A nanobody against a Vibrio antitoxin domain

The surface our nanobody covers is mostly helical, with hydrophobic side chains lying among charged ones, many of them lysines and arginines. It belongs to an antitoxin Xre/MbcA/ParS-like toxin-binding domain-containing protein from Vibrio.

Here is the target: MPHDIDETVIVAKAIVKMFTHWGLQDSTQLKILGMSDSDDVVLRDMRDGSTGLPNEGEIRSRARHLLTIHKYLRLLYPQNKELLYGWVKMHNKHLGGLTPLDVMMTGDFQRVITLLNKQVQH

And here is the starting nanobody: EVQLVESGGGLVQPGGSLTLSCAASGFTGSILYMAWYRQAPGKKRELVAGIFFDGTTIYMDSVKGRFTISRDNAKNSVYLQMNSLRAEDTAVYYCAARDLSPNFKLYWGQGTLVTVSS

Predicted structure:
């Protein structure tokens, strides 16, 4: 396979577009992806399509979790953009009063995914 | 097993049109996106267009307005309508798909040659 292609450019653009819809500051975007605070240049390059995701297993795992969360939100709120894009900032009693964003900032994406999965099943 | 089968490549004159097709089979999980990439001789393989599970599309700037990606959910297929073709569009075009499995795997077709020449 060619080694000079970045196969995650499309994923990176999708994720940073999603972060824009969620209204996240750049420092929060970096932290959620597991990137260094000093990597704002990389984040900017991802946004304009110049680069894909860093080739780090943890960063790519976080990306997959984020896209899974987006998939569930699209299933729950296909016609309601306020809930689709705002849900991550809403306090949630099933998360002990934390926001889903708070939980994701600790790295516990699975807790958020499990909650969304239950809501999709209901 | 996962398979991506491209079709629709060929020889076409500048200004002409072609439709590329890609049929996906063998996926057990959700397909996150399907995309078309291309590789011209001596150049890097590059993203041409992609379409996500939610219908969001992405295009490279040089094809925007000339190429259209679409999907047919019933056939599990993706299409690339290429209009106003130029010599610089000559390349091998590859279908690609990424799933949402824990491996986050990217699958590739074998490619189909598009030649734009007088």
């Amino acid at each position: 396979m060619p080694h000079d292609i970045d196969e995650t450019v499309i994923v990176a653009k999708a994720i940073v577009k999603m972060f824009t819809h969620w209204g996240l500051q750049d420092s929060t975007q970096l932290k959620i992806l597991g990137m260094s605070d000093s990597d704002d240049v990389v984040l900017r390059d991802m946004r304009d399509g110049s680069t894909g995701l860093p080739n780090e297993g943890e960063i790519r795992s976080r990306a997959r979790h984020l896209l899974t969360i987006h998939k569930y939100l699209r299933l729950l709120y296909p016609q309601n953009k306020e809930l689709l894009y705002g849900w991550v900032k809403m306090h949630n009693k099933h998360l002990g009063g934390l926001t889903p964003l708070d939980v994701m900032m600790t790295g516990d994406f699975q807790r958020v995914i499990t909650l969304l999965n239950k809501q999709v099943q209901h | 097993e996962v398979q991506l089968v491209e079709s629709g490549g060929g020889l076409v004159q500048p200004g002409g049109s072609l439709t590329l097709s890609c049929a996906a089979s063998g996926f057990t999980g959700s397909i996150l996106y399907m995309a078309w990439y291309r590789q011209a001789p001596g150049k890097k393989r590059e993203l041409v267009a992609g379409i996500f599970f939610d219908g969001t599309t992405i295009y490279m700037d040089s094809v925007k307005g000339r190429f259209t990606i679409s999907r047919d959910n019933a056939k599990n297929s993706v299409y690339l309508q290429m209009n106003s073709l130029r010599a610089e569009d000559t390349a091998v075009y590859y279908c690609a798909a990424r799933d949402l499995s824990p491996n986050f795997k990217l699958y590739w077709g074998q490619g189909t040659l598009v030649t734009v020449s007088s």

Every structure and binding outcome we discuss is a computational estimate, with no measurement behind it. Residues are numbered sequentially along each chain, without an antibody scheme.

At the start, Leu32 in CDR1 rests on the target's Leu67, while Tyr33 touches the target's Ile10 and Val11 and hydrogen-bonds to its Glu7 backbone. In CDR2, Phe52 covers target Ile10 and Ala14, and Phe53 meets target His70, Lys71 and Arg74. CDR3 sets Phe104 against target Val11, Arg64 and Leu67, and framework residues gather around target Ile5. We compare each mutant with the parent sequence, meaning the best design so far. All mutations are in the nanobody.

We begin with Ser30Asp, Leu32Val and Phe53Glu, which together give a large predicted loss. In the parent sequence, Ser30 only grazes target Lys71, while Leu32 and Phe53 supply packing. The mutant cannot be placed reliably on the target. Shrinking one hydrophobic side chain and replacing another with an acid may be costly, but we cannot separate the three effects.

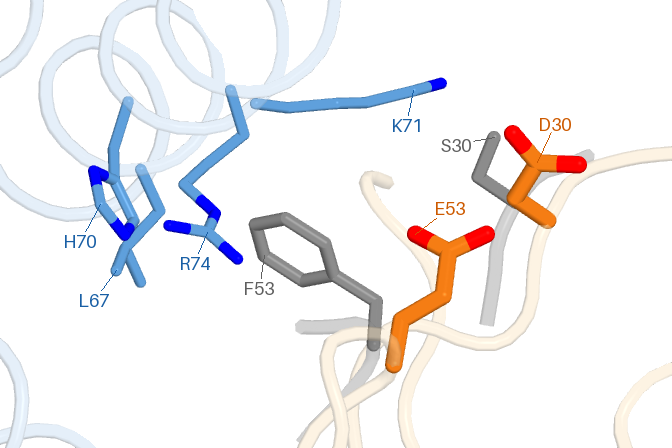
Phe53Glu and Ser30Asp are overlaid on the parent pose near Leu67, His70, Lys71 and Arg74, with old side chains gray, new ones orange and target residues blue. Dashes in these pictures mark polar contacts in a single prediction; the discussion ignores those that don't recur across predictions.

Combining Phe53Tyr, Asp54Glu and Leu100Gln also brings a large predicted loss. Beforehand, Asp54 hydrogen-bonds to target His70, beside the Phe53 ring, and Leu100 skims the same helix. The mutations look chemically modest, but no trustworthy pose emerges to tell us which matters.

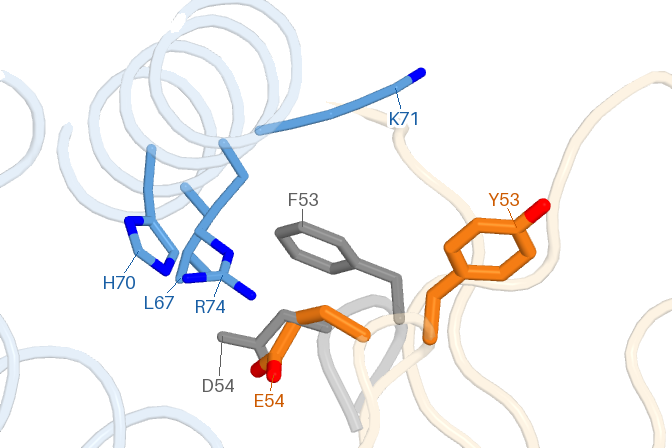
Phe53Tyr and Asp54Glu are laid onto the parent pose beside target Leu67, His70, Lys71 and Arg74.

Phe52Tyr on its own produces a large predicted loss. The phenylalanine lies on the target's nonpolar Ile10 and Ala14, and with tyrosine the binding mode becomes uncertain. Perhaps the interface, as arranged in this parent sequence, accommodates the extra hydroxyl poorly.

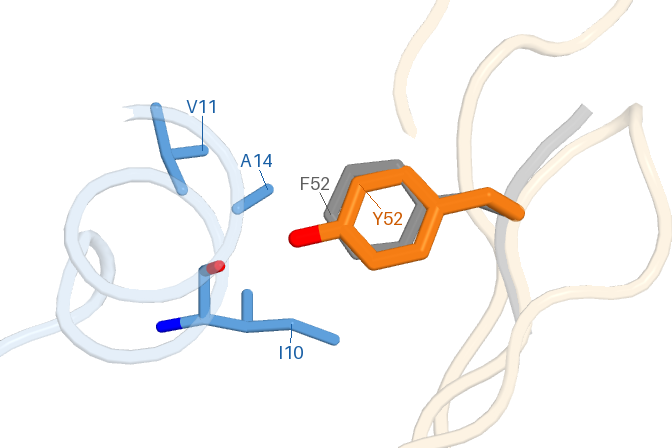
Phe52Tyr is superimposed on the parent pose at target Ile10, Val11 and Ala14.

For Ile58Glu, the result is a predicted loss. Isoleucine leans on target Ile10 and Lys13. You might imagine glutamate pairing with that lysine, but there is no dependable structure to support the idea, and giving up nonpolar contact may be the cost.

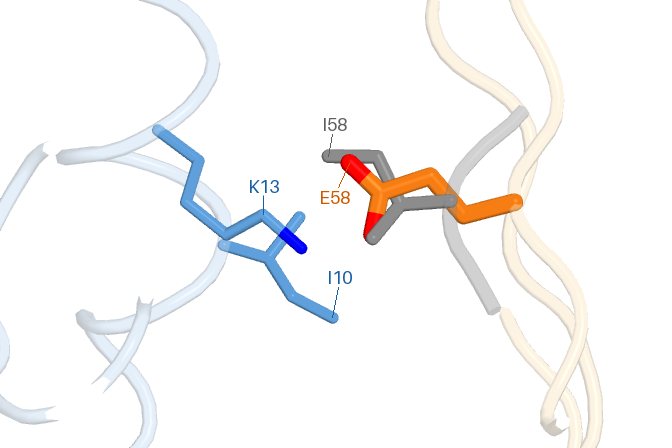
Ile58Glu appears beside target Ile10 and Lys13.

Tyr33Leu, Phe52Tyr and Phe104Met together lead to a predicted loss. The original rings collectively cover target Ile10, Val11, Ala14 and Leu67. Removing two of them could thin that cover, although the mutant's placement is too uncertain to check.

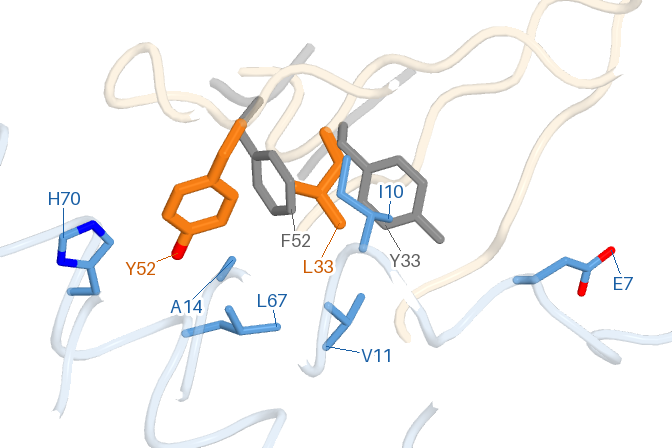
Phe52Tyr and Tyr33Leu are shown with target Glu7, Ile10, Val11, Ala14, Leu67 and His70.

In CDR3, Pro102Gln causes a large predicted loss. Proline makes only a glancing contact with target Arg64, and the mutant has no reliable pose, so contacts do not explain the result.

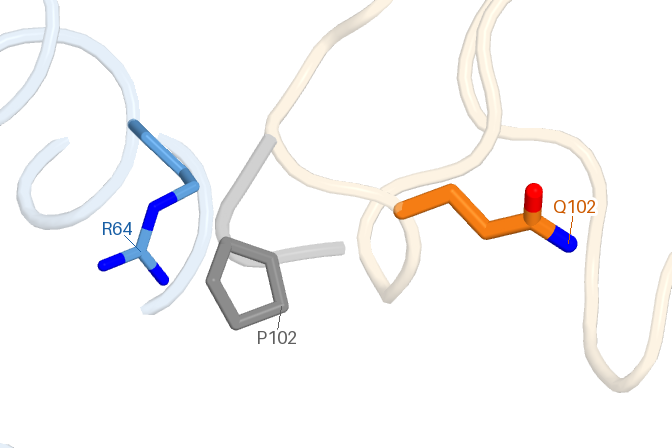
Pro102Gln is overlaid on the parent pose next to target Arg64.

Pro102Arg likewise gives a large predicted loss, again without a credible pose. A positive charge near target Arg64 might be unwelcome, but neutral glutamine fares badly too. An inference that fits both is that proline's restricted backbone helps shape the loop.

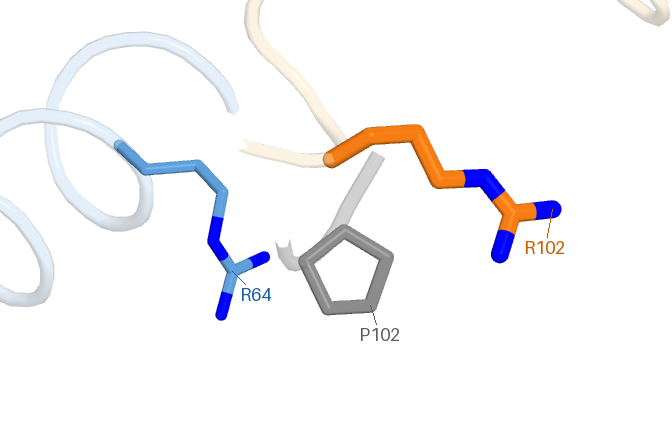
Pro102Arg is laid onto the parent pose by target Arg64.

With Asp54Tyr, Ile58Gln and Leu106Tyr, we get a large predicted loss. The original residues touch target His70 and Arg74, Ile10 and Lys13, and Glu7, respectively. Three parts of the interface change at once and the new geometry is unresolved, leaving the cause open.

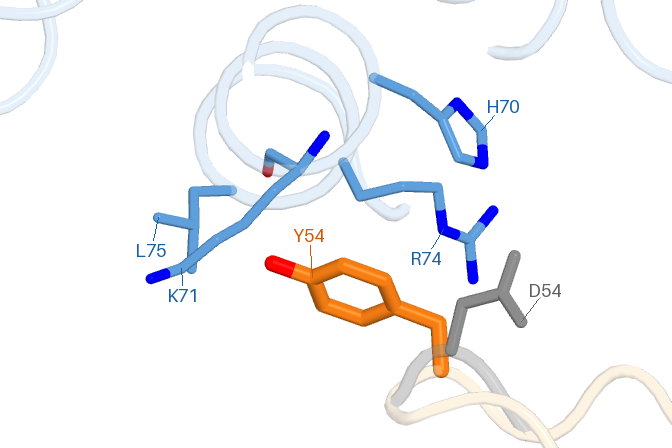
Asp54Tyr is superimposed on the parent pose among target His70, Lys71, Arg74 and Leu75.

Arg98Ile gives a large predicted gain. Arginine hydrogen-bonds to the backbone of target Glu7, whereas isoleucine nestles against Glu7 and Ile10. A compact hydrophobic side chain seems to fit this helix better than a long, charged one. Elsewhere, nanobody Thr56 gains a hydrogen bond to target Lys17 and Leu100 settles on target Leu67, though Asp54 gives up its bond to target His70. This mutant becomes the parent sequence.

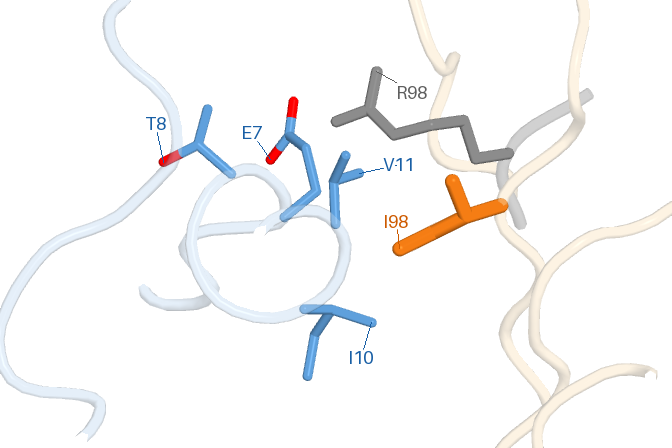
Arg98Ile is shown with target Glu7, Thr8, Ile10 and Val11.

Adding Ser30Asp, Phe52Tyr and Asn103Asp yields a predicted gain. Position 30 trades what is by now a hydrogen bond to target Lys71 for a salt bridge with Arg74. Tyr52 keeps target Ile10 and Ala14 and also reaches Lys13 and Lys17. Position 103 goes from brushing target Arg60 to having no consistent partner, and nanobody Phe53 picks up target Ala14, Lys17 and Met18.

No single mutation can take the credit, and all three are carried forward. Notice that Phe52Tyr, costly alone in the starting design, is accommodated here, which suggests that its effect depends on the surrounding sequence.

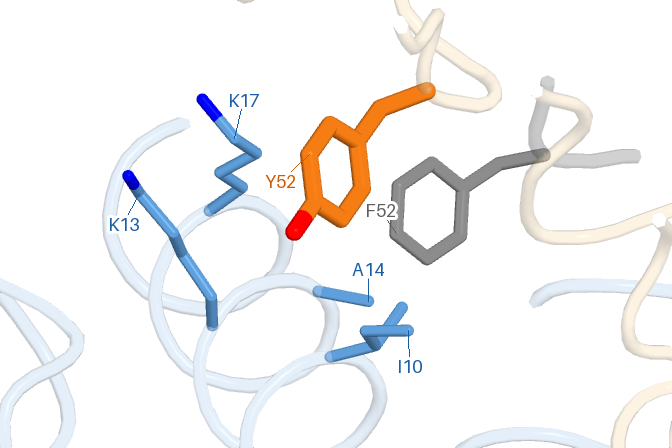
Phe52Tyr appears with target Ile10, Lys13, Ala14 and Lys17.

Asp30Ser, Asp54Thr and Leu106Val leave predicted binding essentially unchanged. The pose moves, Ser30 lacks the salt bridge to target Arg74, and position 54 leaves target His21 for a backbone hydrogen bond with Arg74. Val106 retains target Ile5 and Glu7 and adds His3. These exchanges may cancel out, and we keep the parent sequence.

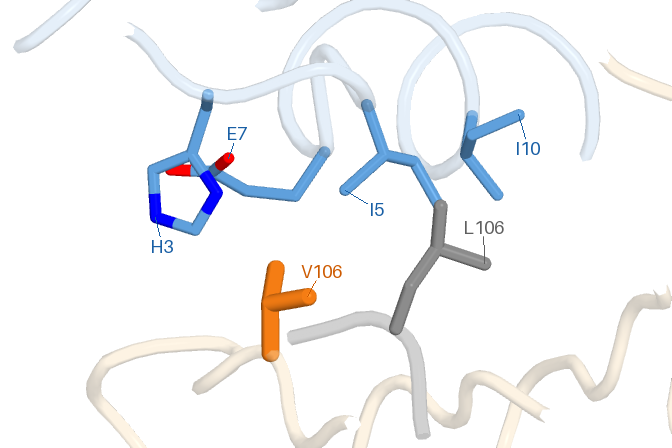
Leu106Val is drawn beside target His3, Ile5, Glu7 and Ile10.

Leu32Ile is about neutral in the prediction. Leucine touches target Leu67, while isoleucine touches Ala14, so one hydrophobic contact apparently substitutes for another. Leu32 stays.

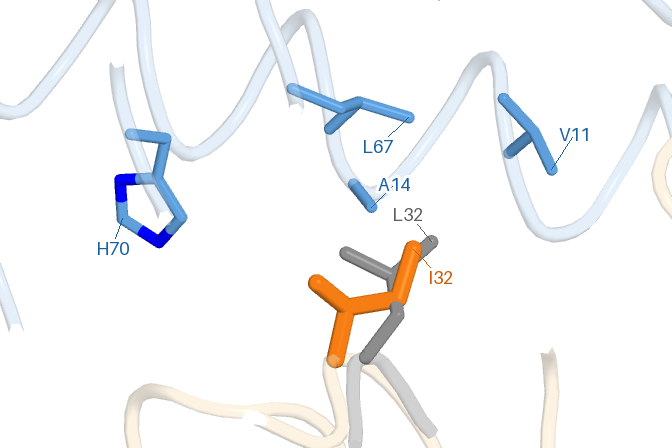
Leu32Ile is shown among target Val11, Ala14, Leu67 and His70.

Phe53Asp results in a large predicted loss. The ring spans target Ala14, Lys17, Met18, His21, His70 and Arg74, and aspartate keeps only Arg74, forming a salt bridge. Nanobody Asp54 also gains a salt bridge, to target Lys17. Such pairs must compete with water, and here they seem a poor replacement for broad aromatic packing.

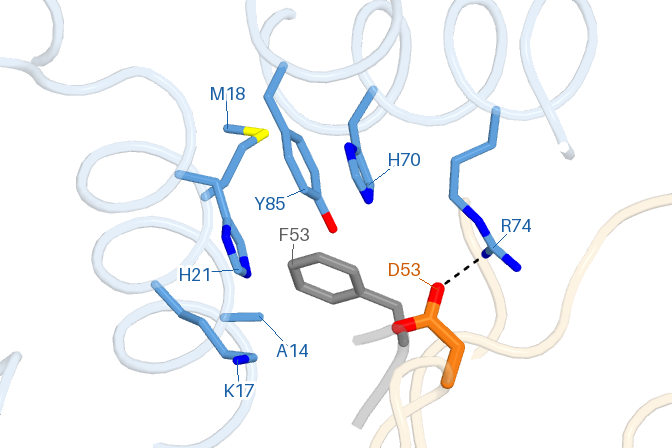
Phe53Asp appears with target Ala14, Lys17, Met18, His21, His70, Arg74 and Tyr85.

Pairing Asp30Ser with Leu106Arg brings a predicted loss. Where leucine lies against target Ile5 and Glu7, arginine forms salt bridges with Asp4 and Glu7. Meanwhile, position 30 swaps its bridge to target Arg74 for a hydrogen bond to Lys71. The nanobody also shifts, with Tyr37 losing target Ile5 and Tyr52 losing target Lys13 and Lys17. The new charge pairs may not repay that disruption, though neither mutation is tested alone.

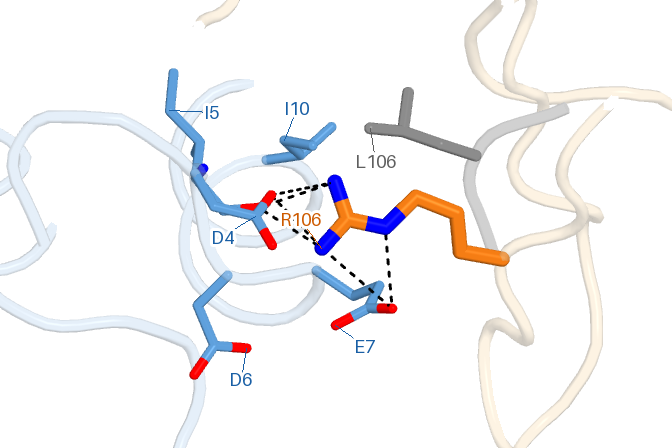
Leu106Arg is drawn with target Asp4, Ile5, Asp6, Glu7 and Ile10.

From Tyr33Leu comes a large predicted loss. Leucine still touches target Ile10 and even adds Val11, but the pose changes, separating nanobody Asp30 from target Arg74 and Tyr52 from target Ile10. Tyrosine at position 33 may therefore help set the orientation that other contacts depend on.

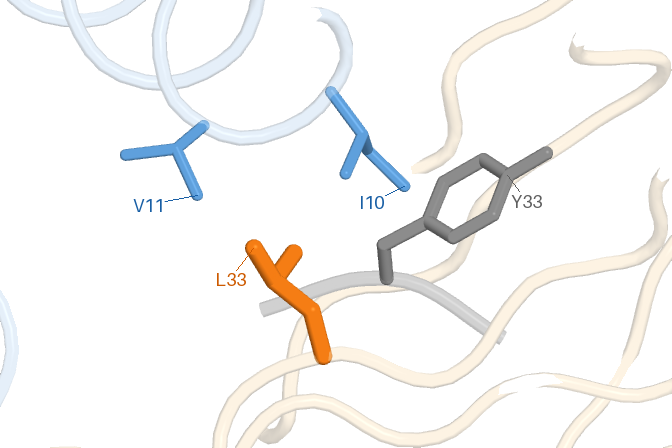
Tyr33Leu is shown at target Ile10 and Val11.

Thr56Ser with Leu100Ile produces a predicted gain. Serine preserves the hydrogen bond to target Lys17, and isoleucine lies on target Leu67 and Lys71 just as leucine does. The unchanged partners do not explain the gain or tell us which mutation supplies it. Both enter the parent sequence.

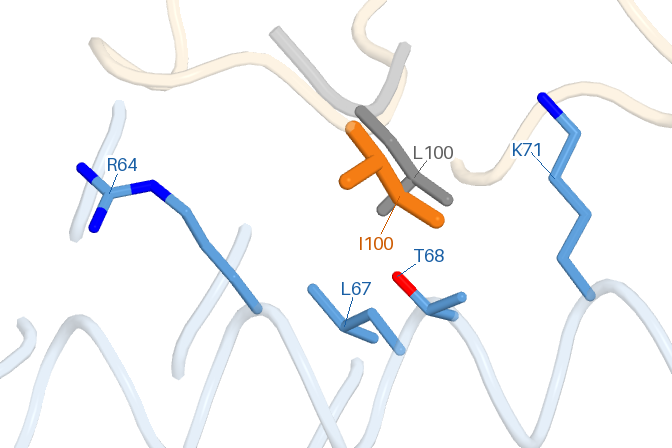
Leu100Ile appears beside target Arg64, Leu67, Thr68 and Lys71.

The mutant carrying Phe53Asp, Asp54Glu and Pro102Tyr shows a large predicted loss. Position 53 again exchanges broad packing for a salt bridge to target Arg74, and position 54 leaves target His21 to pair with Lys17. Pro102's backbone hydrogen bond to target Arg64 disappears, and tyrosine finds no lasting contact. Given its effect alone, Phe53Asp could account for much of this.

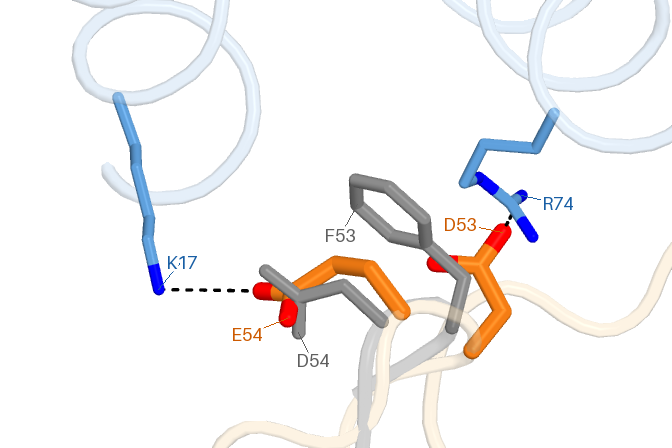
Phe53Asp and Asp54Glu are shown near target Lys17 and Arg74, with the parent nanobody laid onto the mutant's pose.

Tyr33Phe gives a predicted loss. Either ring touches target Ile10, but neighboring Leu32 loses its contact with target Ala14. Together with the leucine result, this suggests that both ring and hydroxyl matter, although the parent's contacts at this stage show no direct role for the hydroxyl.

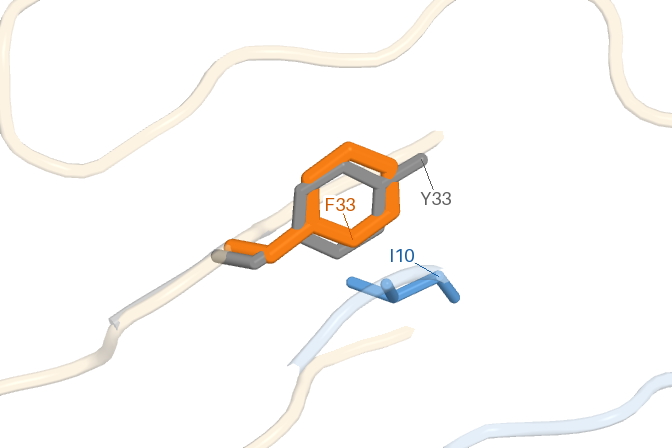
Tyr33Phe is drawn next to target Ile10.

The best design overall carries Ser30Asp, Phe52Tyr, Thr56Ser, Arg98Ile, Leu100Ile and Asn103Asp. It represents a large predicted gain over the start, and its interface is modelled with confidence.

Its sequence is: EVQLVESGGGLVQPGGSLTLSCAASGFTGDILYMAWYRQAPGKKRELVAGIYFDGSTIYMDSVKGRFTISRDNAKNSVYLQMNSLRAEDTAVYYCAAIDISPDFKLYWGQGTLVTVSS

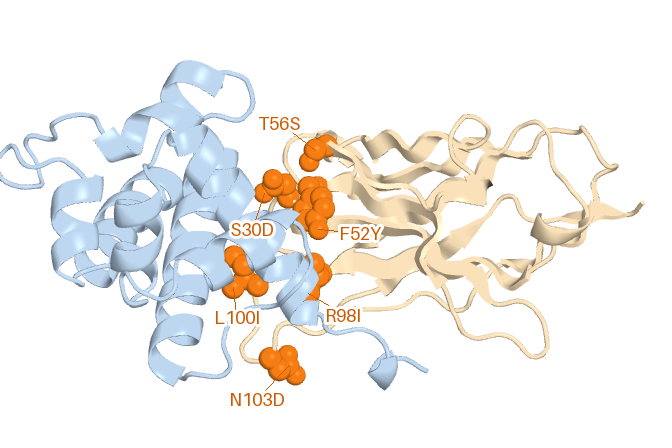
The whole final complex shows the target in pale blue and the nanobody in pale orange, with side chains that differ from the start as orange spheres.

So what does this target want from a binder? The predictions favor aromatic and aliphatic cover across its helices. That means Tyr33 on target Ile10, a ring at position 52 along target Ile10 to Lys17, and Phe53 reaching from target Ala14 and Met18 across to His70 and Arg74. Isoleucine at 98, against target Glu7 and Val11 in the final model, is the one improvement traced to a single mutation. Hydrophobic residues at 32 and 100 cover target Leu67, Phe104 lies on target Val11, Leu53 and Arg64, and Tyr37, Leu106 and Trp108 surround target Ile5.

Around that packing, the favored design pairs Asp30 with target Arg74 and Asp99 with target Lys71, and makes hydrogen bonds from Asp54 to target His21 and from Ser56 to target Lys17, though none of these is tested in isolation. The predictions argue for keeping Tyr33 and Pro102, and against trading a well-packed hydrophobic side chain for a charged one, especially at position 53, simply because an opposite charge lies nearby.